# Tuning a minibinder against ZapA

The starting design is a helical minibinder of 63 residues that rests on a mostly helical surface of cell division protein ZapA from a Bacteroidota bacterium.

Starting design: SIEELKEEILKAYKKVMKRILEKQIEKADPERKRLLEKFKREIEEVKNLDELQEVIEEMAKAN

Target: MKDKLSIKVSIAGRIYPVTIERSEEENVRKAVKAINEKVSDYEKNFDIKDRQDLLAMASLNFASKSVELEHSSHKDERSILDRLEKADKLISAELGR

Here is the predicted structure of the unmutated complex.
Amino acid sequence: MKDKLSIKVSIAGRIYPVTIERSEEENVRKAVKAINEKVSDYEKNFDIKDRQDLLAMASLNFASKSVELEHSSHKDERSILDRLEKADKLISAELGR
Amino acid sequence: SIEELKEEILKAYKKVMKRILEKQIEKADPERKRLLEKFKREIEEVKNLDELQEVIEEMAKAN
């Protein structure tokens, strides 16, 4: 069933206790790892030392990827809706004769 | 709209990068300052997130 876990995660060098569903633990740990890897990339490649700046850059990177993924999903949805709308118009024209 | 979100993300990204570059420019010697000013201008000119990523990669190579 749904079990809760209390874990500690490190983000940009600061520890945060979080309570999560047991089923979510692997995904949460992967997400934290991805954040810390991006923070490390910016720190090394741009010589950025301010933690707030590093987190802002990492956040903007993931936000931009998230919006791009949602945009692709909306294009697929629109294509499906367009096909359904065309079929509906064709059916309506035949019946309205 | 997603396009409005992309635009707001681009604006925020540019503001953060401009602030970071301005702090680095204050501490840079003249040769480094010229390079950082070039990147600052390039960031202002990007029109979308793909172009921004290209400038970010260029900056990383120059570091």
């Amino acid at each position: 069933m749904k079990d809760k876990l209390s874990i500690k995660v490190s983000i940009a060098g600061r520890i945060y206790p979080v309570t999560i569903e047991r089923s979510e633990e692997e995904n949460v740990r992967k997400a934290v790892k991805a954040i810390n890897e991006k923070v490390s990339d910016y720190e090394k490649n741009f010589d950025i030392k301010d933690r707030q700046d590093l987190l802002a850059m990492a956040s903007l990177n993931f936000a931009s990827k998230s919006v791009e993924l949602e945009h692709s999903s909306h294009k697929d949805e629109r294509s499906i809706l367009d096909r359904l709308e065309k079929a509906d118009k064709l059916i309506s024209a035949e019946l309205g004769r | 709209s997603i396009e409005e979100l992309k635009e707001e993300i681009l604006k925020a990204y540019k503001k953060v990068m401009k602030r970071i570059l301005e702090k680095q420019i204050e501490k840079a010697d003249p040769e480094r300052k010229r390079l950082l000013e070039k990147f600052k201008r390039e960031i202002e000119e990007v029109k979308n997130l793909d172009e921004l990523q290209e400038v970010i990669e260029e900056m990383a190579k120059a570091n």

The binder's first helix lays Ile2, Ile9, Tyr13, Val16 and Ile20 along the target, from His71 past Val67, Leu60 and Met57 to Ile48. Binder Gln24 meets a target loop, while the binder's third helix covers target Phe46. All structures and binding effects here are computed, so experiments might show something different.

## Step 1: I56M

Problem: Would I56M hurt how this binder sticks to the target?

Solution: No, it is predicted to help. Binder Ile56, in the third helix, touches only target Phe46, whereas Met56 also reaches Tyr42. The longer, unbranched side chain probably fits these two aromatic rings better. I56M is carried forward in the running best.

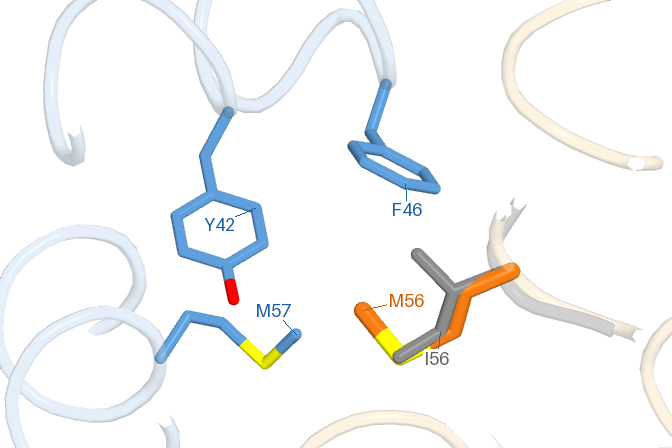
I56M, with the old side chain in gray, the new one in orange, and target Tyr42, Phe46 and Met57 in blue. These views use one predicted model apiece and draw its polar contacts as dashes; the description keeps to bonds found in a majority of the models.

## Step 2: K6F

Problem: What's the binding outcome of K6F?

Solution: A predicted reduction. Binder Lys6, early in the first helix, lies against target Val67, and Phe6 adds Glu68 and His71. Other packing appears farther along, but binder Ile2 leaves target Glu70. These contacts do not clearly explain the decline. The mutation is dropped.

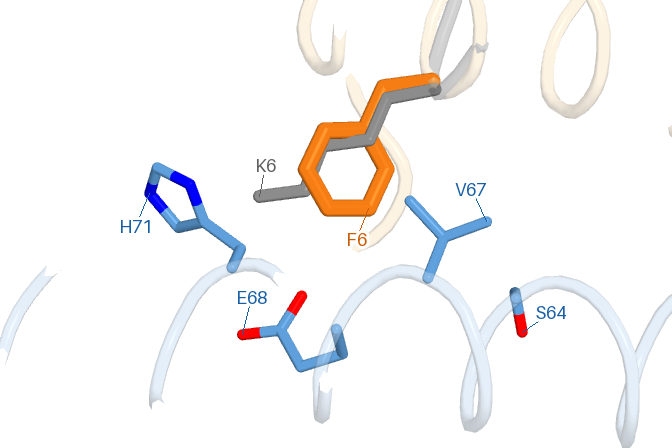
K6F beside target Ser64, Val67, Glu68 and His71.

## Step 3: K6S/K23F

Problem: For binding to the target, is K6S/K23F an upgrade or a downgrade?

Solution: A large predicted downgrade. In the running best, binder Lys6 touches target Val67, and binder Lys23 forms salt bridges with target Asp50 and Asp53. The variant cannot be placed reliably, so its contacts are unknown. Removing two positive charges near acidic residues may contribute. Neither mutation is kept.

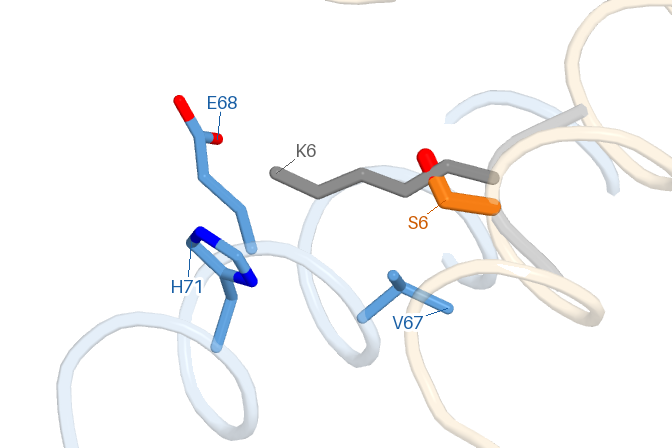
K6S near target Val67, Glu68 and His71.

## Step 4: Q24L

Problem: Would Q24L weaken the binder's hold?

Solution: Yes, it is predicted to hurt badly. Binder Gln24, in the first helix, hydrogen-bonds to the backbone of target Phe46 and Asp47. Leucine's side chain cannot make those bonds and only grazes the two residues, which probably explains the loss. The salt bridge from binder Arg19 to target Asp53 also disappears. Gln24 stays.

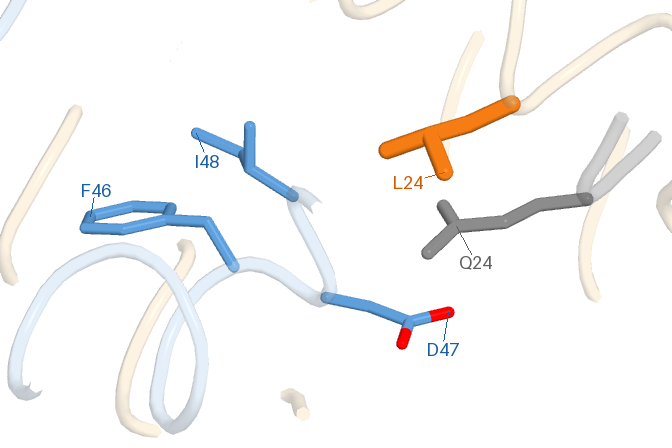
Q24L next to target Phe46, Asp47 and Ile48.

## Step 5: A60H

Problem: What does A60H do to binding?

Solution: It is expected to reduce it. Binder Ala60, in the third helix, sits against target Phe46. His60 also touches target Asn45, but binder Asn63 loses its packing there. The bulkier ring may displace a useful neighbor, and alanine is retained.

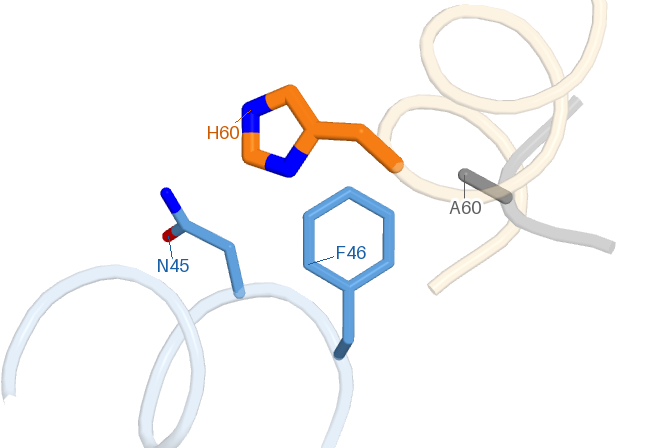
A60H with target Asn45 and Phe46.

## Step 6: I2L/I9K

Problem: Is the I2L/I9K variant an upgrade or a downgrade?

Solution: A predicted downgrade. Binder position 2 keeps target His71 but loses Glu70. Binder Ile9 covers target Ala63, Ser64 and Val67, whereas Lys9 hydrogen-bonds to Ser64 and pairs with Glu68. Binder Tyr13 and Met56 both lose target Tyr42. The new polar bonds may not repay the lost hydrophobic packing, though either mutation could be responsible. Both are dropped.

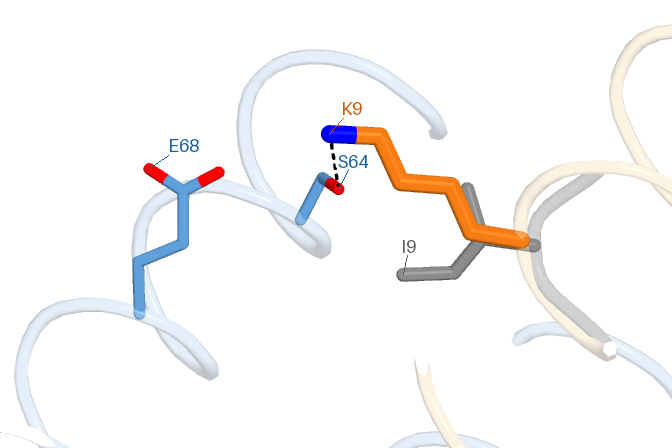
I9K by target Ser64 and Glu68, with the old binder overlaid on the new pose.

## Step 7: E7Q/I20V

Problem: Would E7Q/I20V hurt binding?

Solution: Yes, it is predicted to. Binder position 7 has no lasting target contact in either form. Binder Ile20 touches target Ile48, Asp53 and Met57, and the shorter valine loses Met57, although binder Met56 picks it up. Reduced reach is a plausible cause, but the pair does not isolate it. The running best stands.

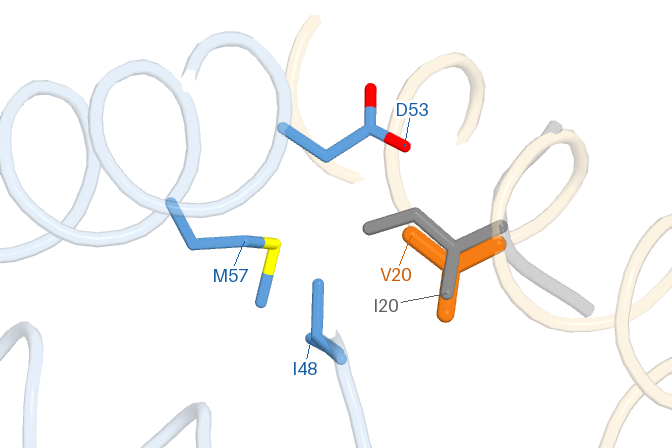
I20V among target Ile48, Asp53 and Met57.

## Step 8: R19N/K23H

Problem: What's the binding outcome of R19N/K23H?

Solution: A computed reduction. From the binder's first helix, Arg19 forms a salt bridge with target Asp53, and Lys23 with target Asp50 and Asp53. Their shorter, largely neutral replacements make no stable contact. Leaving this acidic patch without either positive partner probably costs binding, and the pair is discarded.

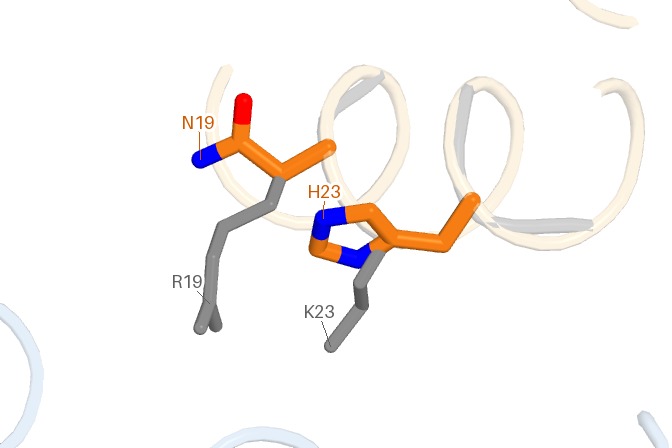
R19N/K23H, with the old binder overlaid on the new pose and no target residue near enough to draw.

## Step 9: Y13W

Problem: For binding, is Y13W an upgrade or a downgrade?

Solution: A predicted upgrade. Binder Tyr13, midway along the first helix, hydrogen-bonds to target Tyr42 and touches Met57, Leu60 and Asn61. Trp13 keeps only the last two, and binder Arg19 loses its bridge to target Asp53. The broader ring may cover this surface better, but the contacts alone do not explain the gain. Y13W joins I56M in the running best.

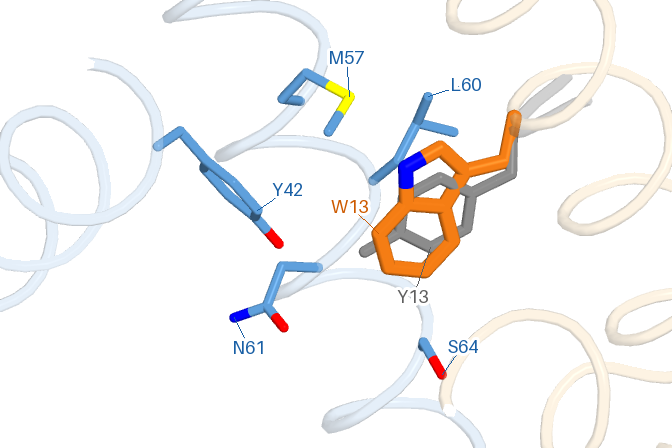
Y13W with target Tyr42, Met57, Leu60, Asn61 and Ser64.

## Step 10: L5M/K23V

Problem: Would L5M/K23V hurt how the binder sticks?

Solution: No, it is predicted to have little effect. Binder Met5 rests on target Val67 just as Leu5 does, while binder Val23 gives up lysine's bridges to target Asp50 and Asp53. Those bridges seem dispensable here, unless the methionine offsets their loss. The running best is unchanged.

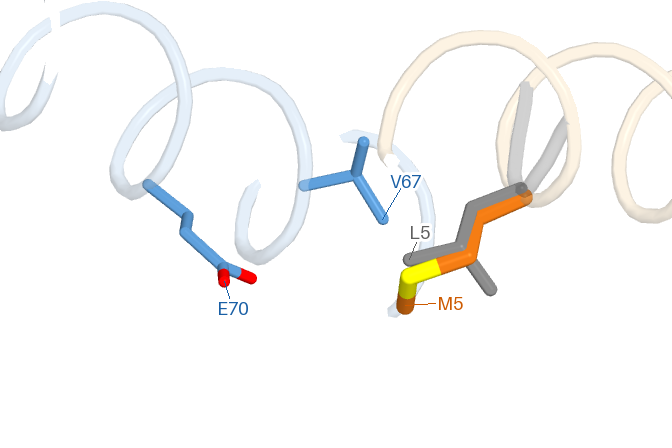
L5M beside target Val67 and Glu70.

## Step 11: I20F/M56W

Problem: How does binding respond to I20F/M56W?

Solution: With a large predicted reduction. Binder Ile20 fits against target Ile48, Asp53 and Met57, and binder Met56 against target Tyr42 and Phe46. With aromatic rings at both positions, no dependable bound arrangement emerges. Crowding at one or both sites is a reasonable guess. Neither mutation is kept.

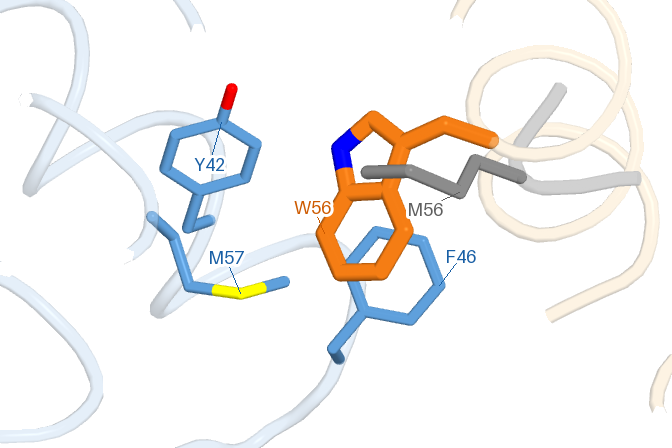
M56W near target Tyr42, Phe46 and Met57.

## Step 12: W13I/Q24M

Problem: Is W13I/Q24M an upgrade or a downgrade?

Solution: A severe downgrade, as modelled. The binder gives up the ring lying on target Leu60 and Asn61, and the amide that bonds to the backbone of target Phe46 and Asp47. Either loss could matter, but the variant's placement is too uncertain to reveal new contacts. The running best stands.

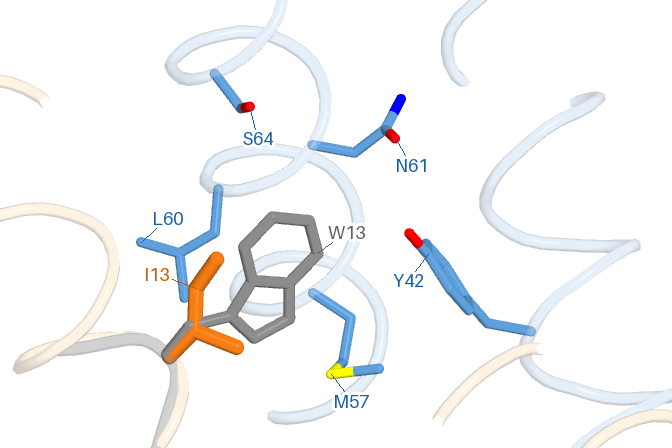
W13I, overlaid on the earlier design's pose, with target Tyr42, Met57, Leu60, Asn61 and Ser64.

## Step 13: Q24Y

Problem: Would Q24Y harm binding?

Solution: Yes, the predicted harm is large. Binder Tyr24 trades glutamine's backbone bonds at target Phe46 and Asp47 for bonds to Asp53 and the Asp50 backbone, plus packing against Ile48 and Asp53. The binder shifts, and its Met17 and Arg32 gain contacts, but its Ile2, Leu5 and Lys6 lose target His71, Val67 and Glu68, respectively. Accommodating the ring seems to loosen the helix's far end. Q24Y is dropped.

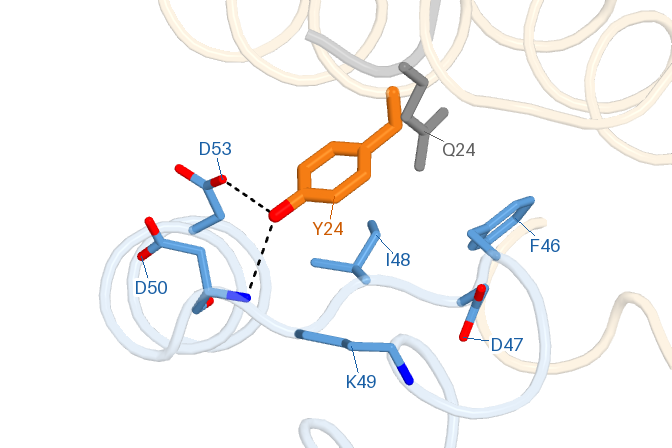
Q24Y with target Phe46, Asp47, Ile48, Asp50 and Asp53.

## Step 14: V16M

Problem: What's the binding outcome of V16M?

Solution: A steep predicted reduction. Binder Val16, in the first helix, nestles against target Ala56, Met57 and Leu60. The methionine variant has no trustworthy position on the target, suggesting that this central site lacks room for a longer side chain. Valine stays.

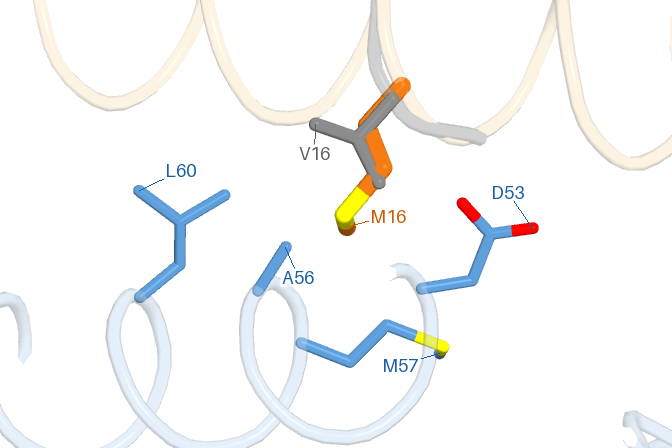
V16M facing target Asp53, Ala56, Met57 and Leu60.

## Step 15: M56K

Problem: For binding, is M56K an upgrade or a downgrade?

Solution: A major predicted downgrade. Binder Met56 lies against target Tyr42 and Phe46, and with lysine the complex cannot be modelled reliably. Lysine is similarly long and flexible, so the likely trouble is burying its charge in a hydrophobic site. Methionine stays.

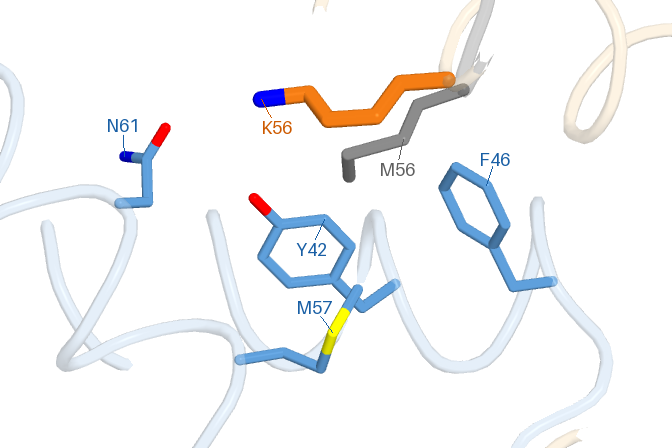
M56K, overlaid on the earlier design's pose, with target Tyr42, Phe46, Met57 and Asn61.

## Step 16: Q24K

Problem: Would Q24K hurt the binder's hold?

Solution: No, no real effect is expected. Like glutamine, binder Lys24 donates hydrogen bonds to the backbone of target Phe46 and Asp47, while packing elsewhere shows both gains and losses. Set beside leucine and tyrosine, this suggests that these particular bonds are what counts. The running best keeps Gln24.

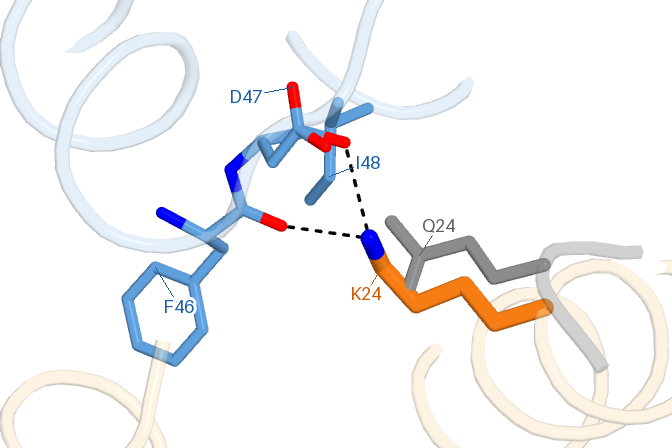
Q24K next to target Phe46, Asp47 and Ile48.

## Step 17: L5I/Q24D

Problem: What does L5I/Q24D do to binding?

Solution: It is predicted to reduce it sharply. Binder Ile5 only brushes target Val67, where leucine rested, and binder Asp24 has no lasting target contact, though binder Trp13 gains target Met57. Short, negatively charged aspartate cannot donate glutamine's hydrogen bonds, a likely cause, but L5I may contribute too. Both are dropped.

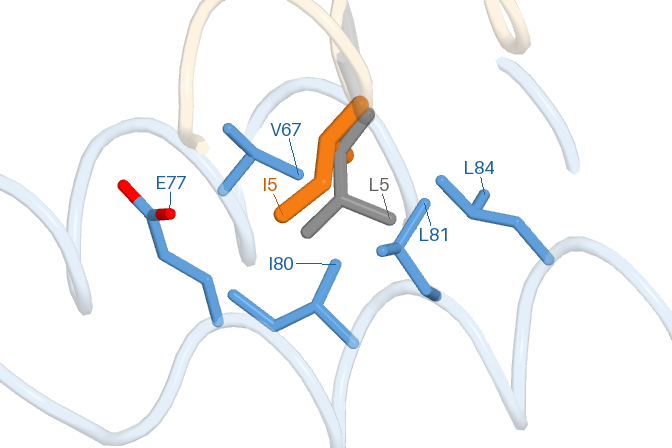
L5I with target Val67, Glu77, Ile80, Leu81 and Leu84, the old binder overlaid on the new pose.

## Step 18: L5K/K6F

Problem: Is the L5K/K6F variant an upgrade or a downgrade?

Solution: A predicted upgrade. Binder Lys5 keeps leucine's contact with target Val67 and adds a salt bridge to Glu70. Binder Phe6 stays on target Val67 and replaces the Glu68 salt bridge with packing. K6F alone fared worse in step 2, so the neighboring lysine may restore a useful charge. However, that step preceded Y13W, and L5K is untested alone, so the credit belongs to the pair. Both are carried forward.

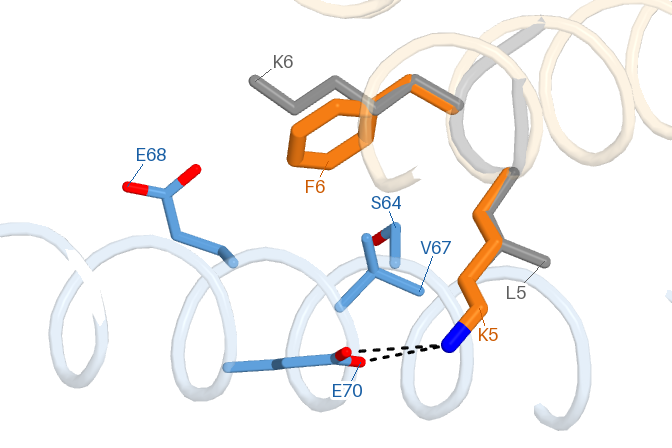
L5K/K6F beside target Ser64, Val67, Glu68 and Glu70.

## What this target wants from a binder

The overall best design carries L5K/K6F/Y13W/I56M. Its interface is modelled with confidence, and it is predicted to bind far better than the start.

Final design: SIEEKFEEILKAWKKVMKRILEKQIEKADPERKRLLEKFKREIEEVKNLDELQEVMEEMAKAN

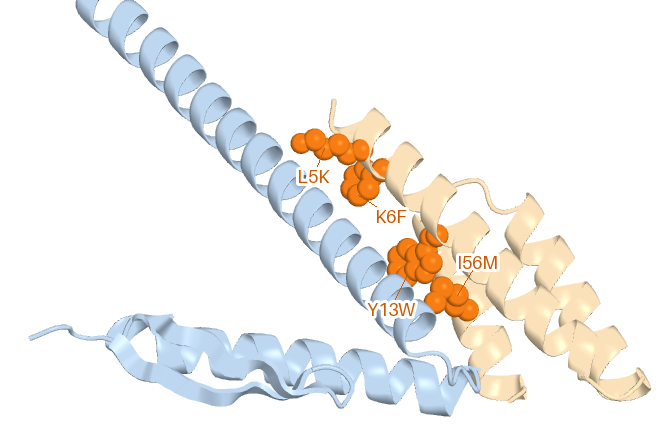
The final complex, with the target in pale blue, the binder in pale orange and the side chains changed from the start as orange spheres.

The predictions favor a closely fitted hydrophobic stripe on the binder's first helix: Ile9 against target Ala63 and Val67, tryptophan at 13 over target Leu60 and Asn61, compact Val16 by target Ala56, and Ile20 reaching target Ile48 and Met57. On the binder's third helix, they favor flexible, uncharged Met56 against target Tyr42 and Phe46, with small Ala60 nearby.

Binder position 24 appears to need a long hydrogen-bond donor, glutamine or lysine, for the backbone of target Phe46 and Asp47. Binder Lys5 and Phe6 are favored together around target Val67, Glu68 and Glu70. The salt bridges from binder Arg19 and Lys23 seem more negotiable, although replacing both residues at once lowers predicted binding.

The predictions argue against extra bulk at binder positions 16 and 60, lysine at 56, and leucine or tyrosine at 24. With less certainty, since the evidence comes from paired mutations, they also discourage lysine at 9, aspartate at 24, a change of size at 20 and tryptophan at 56.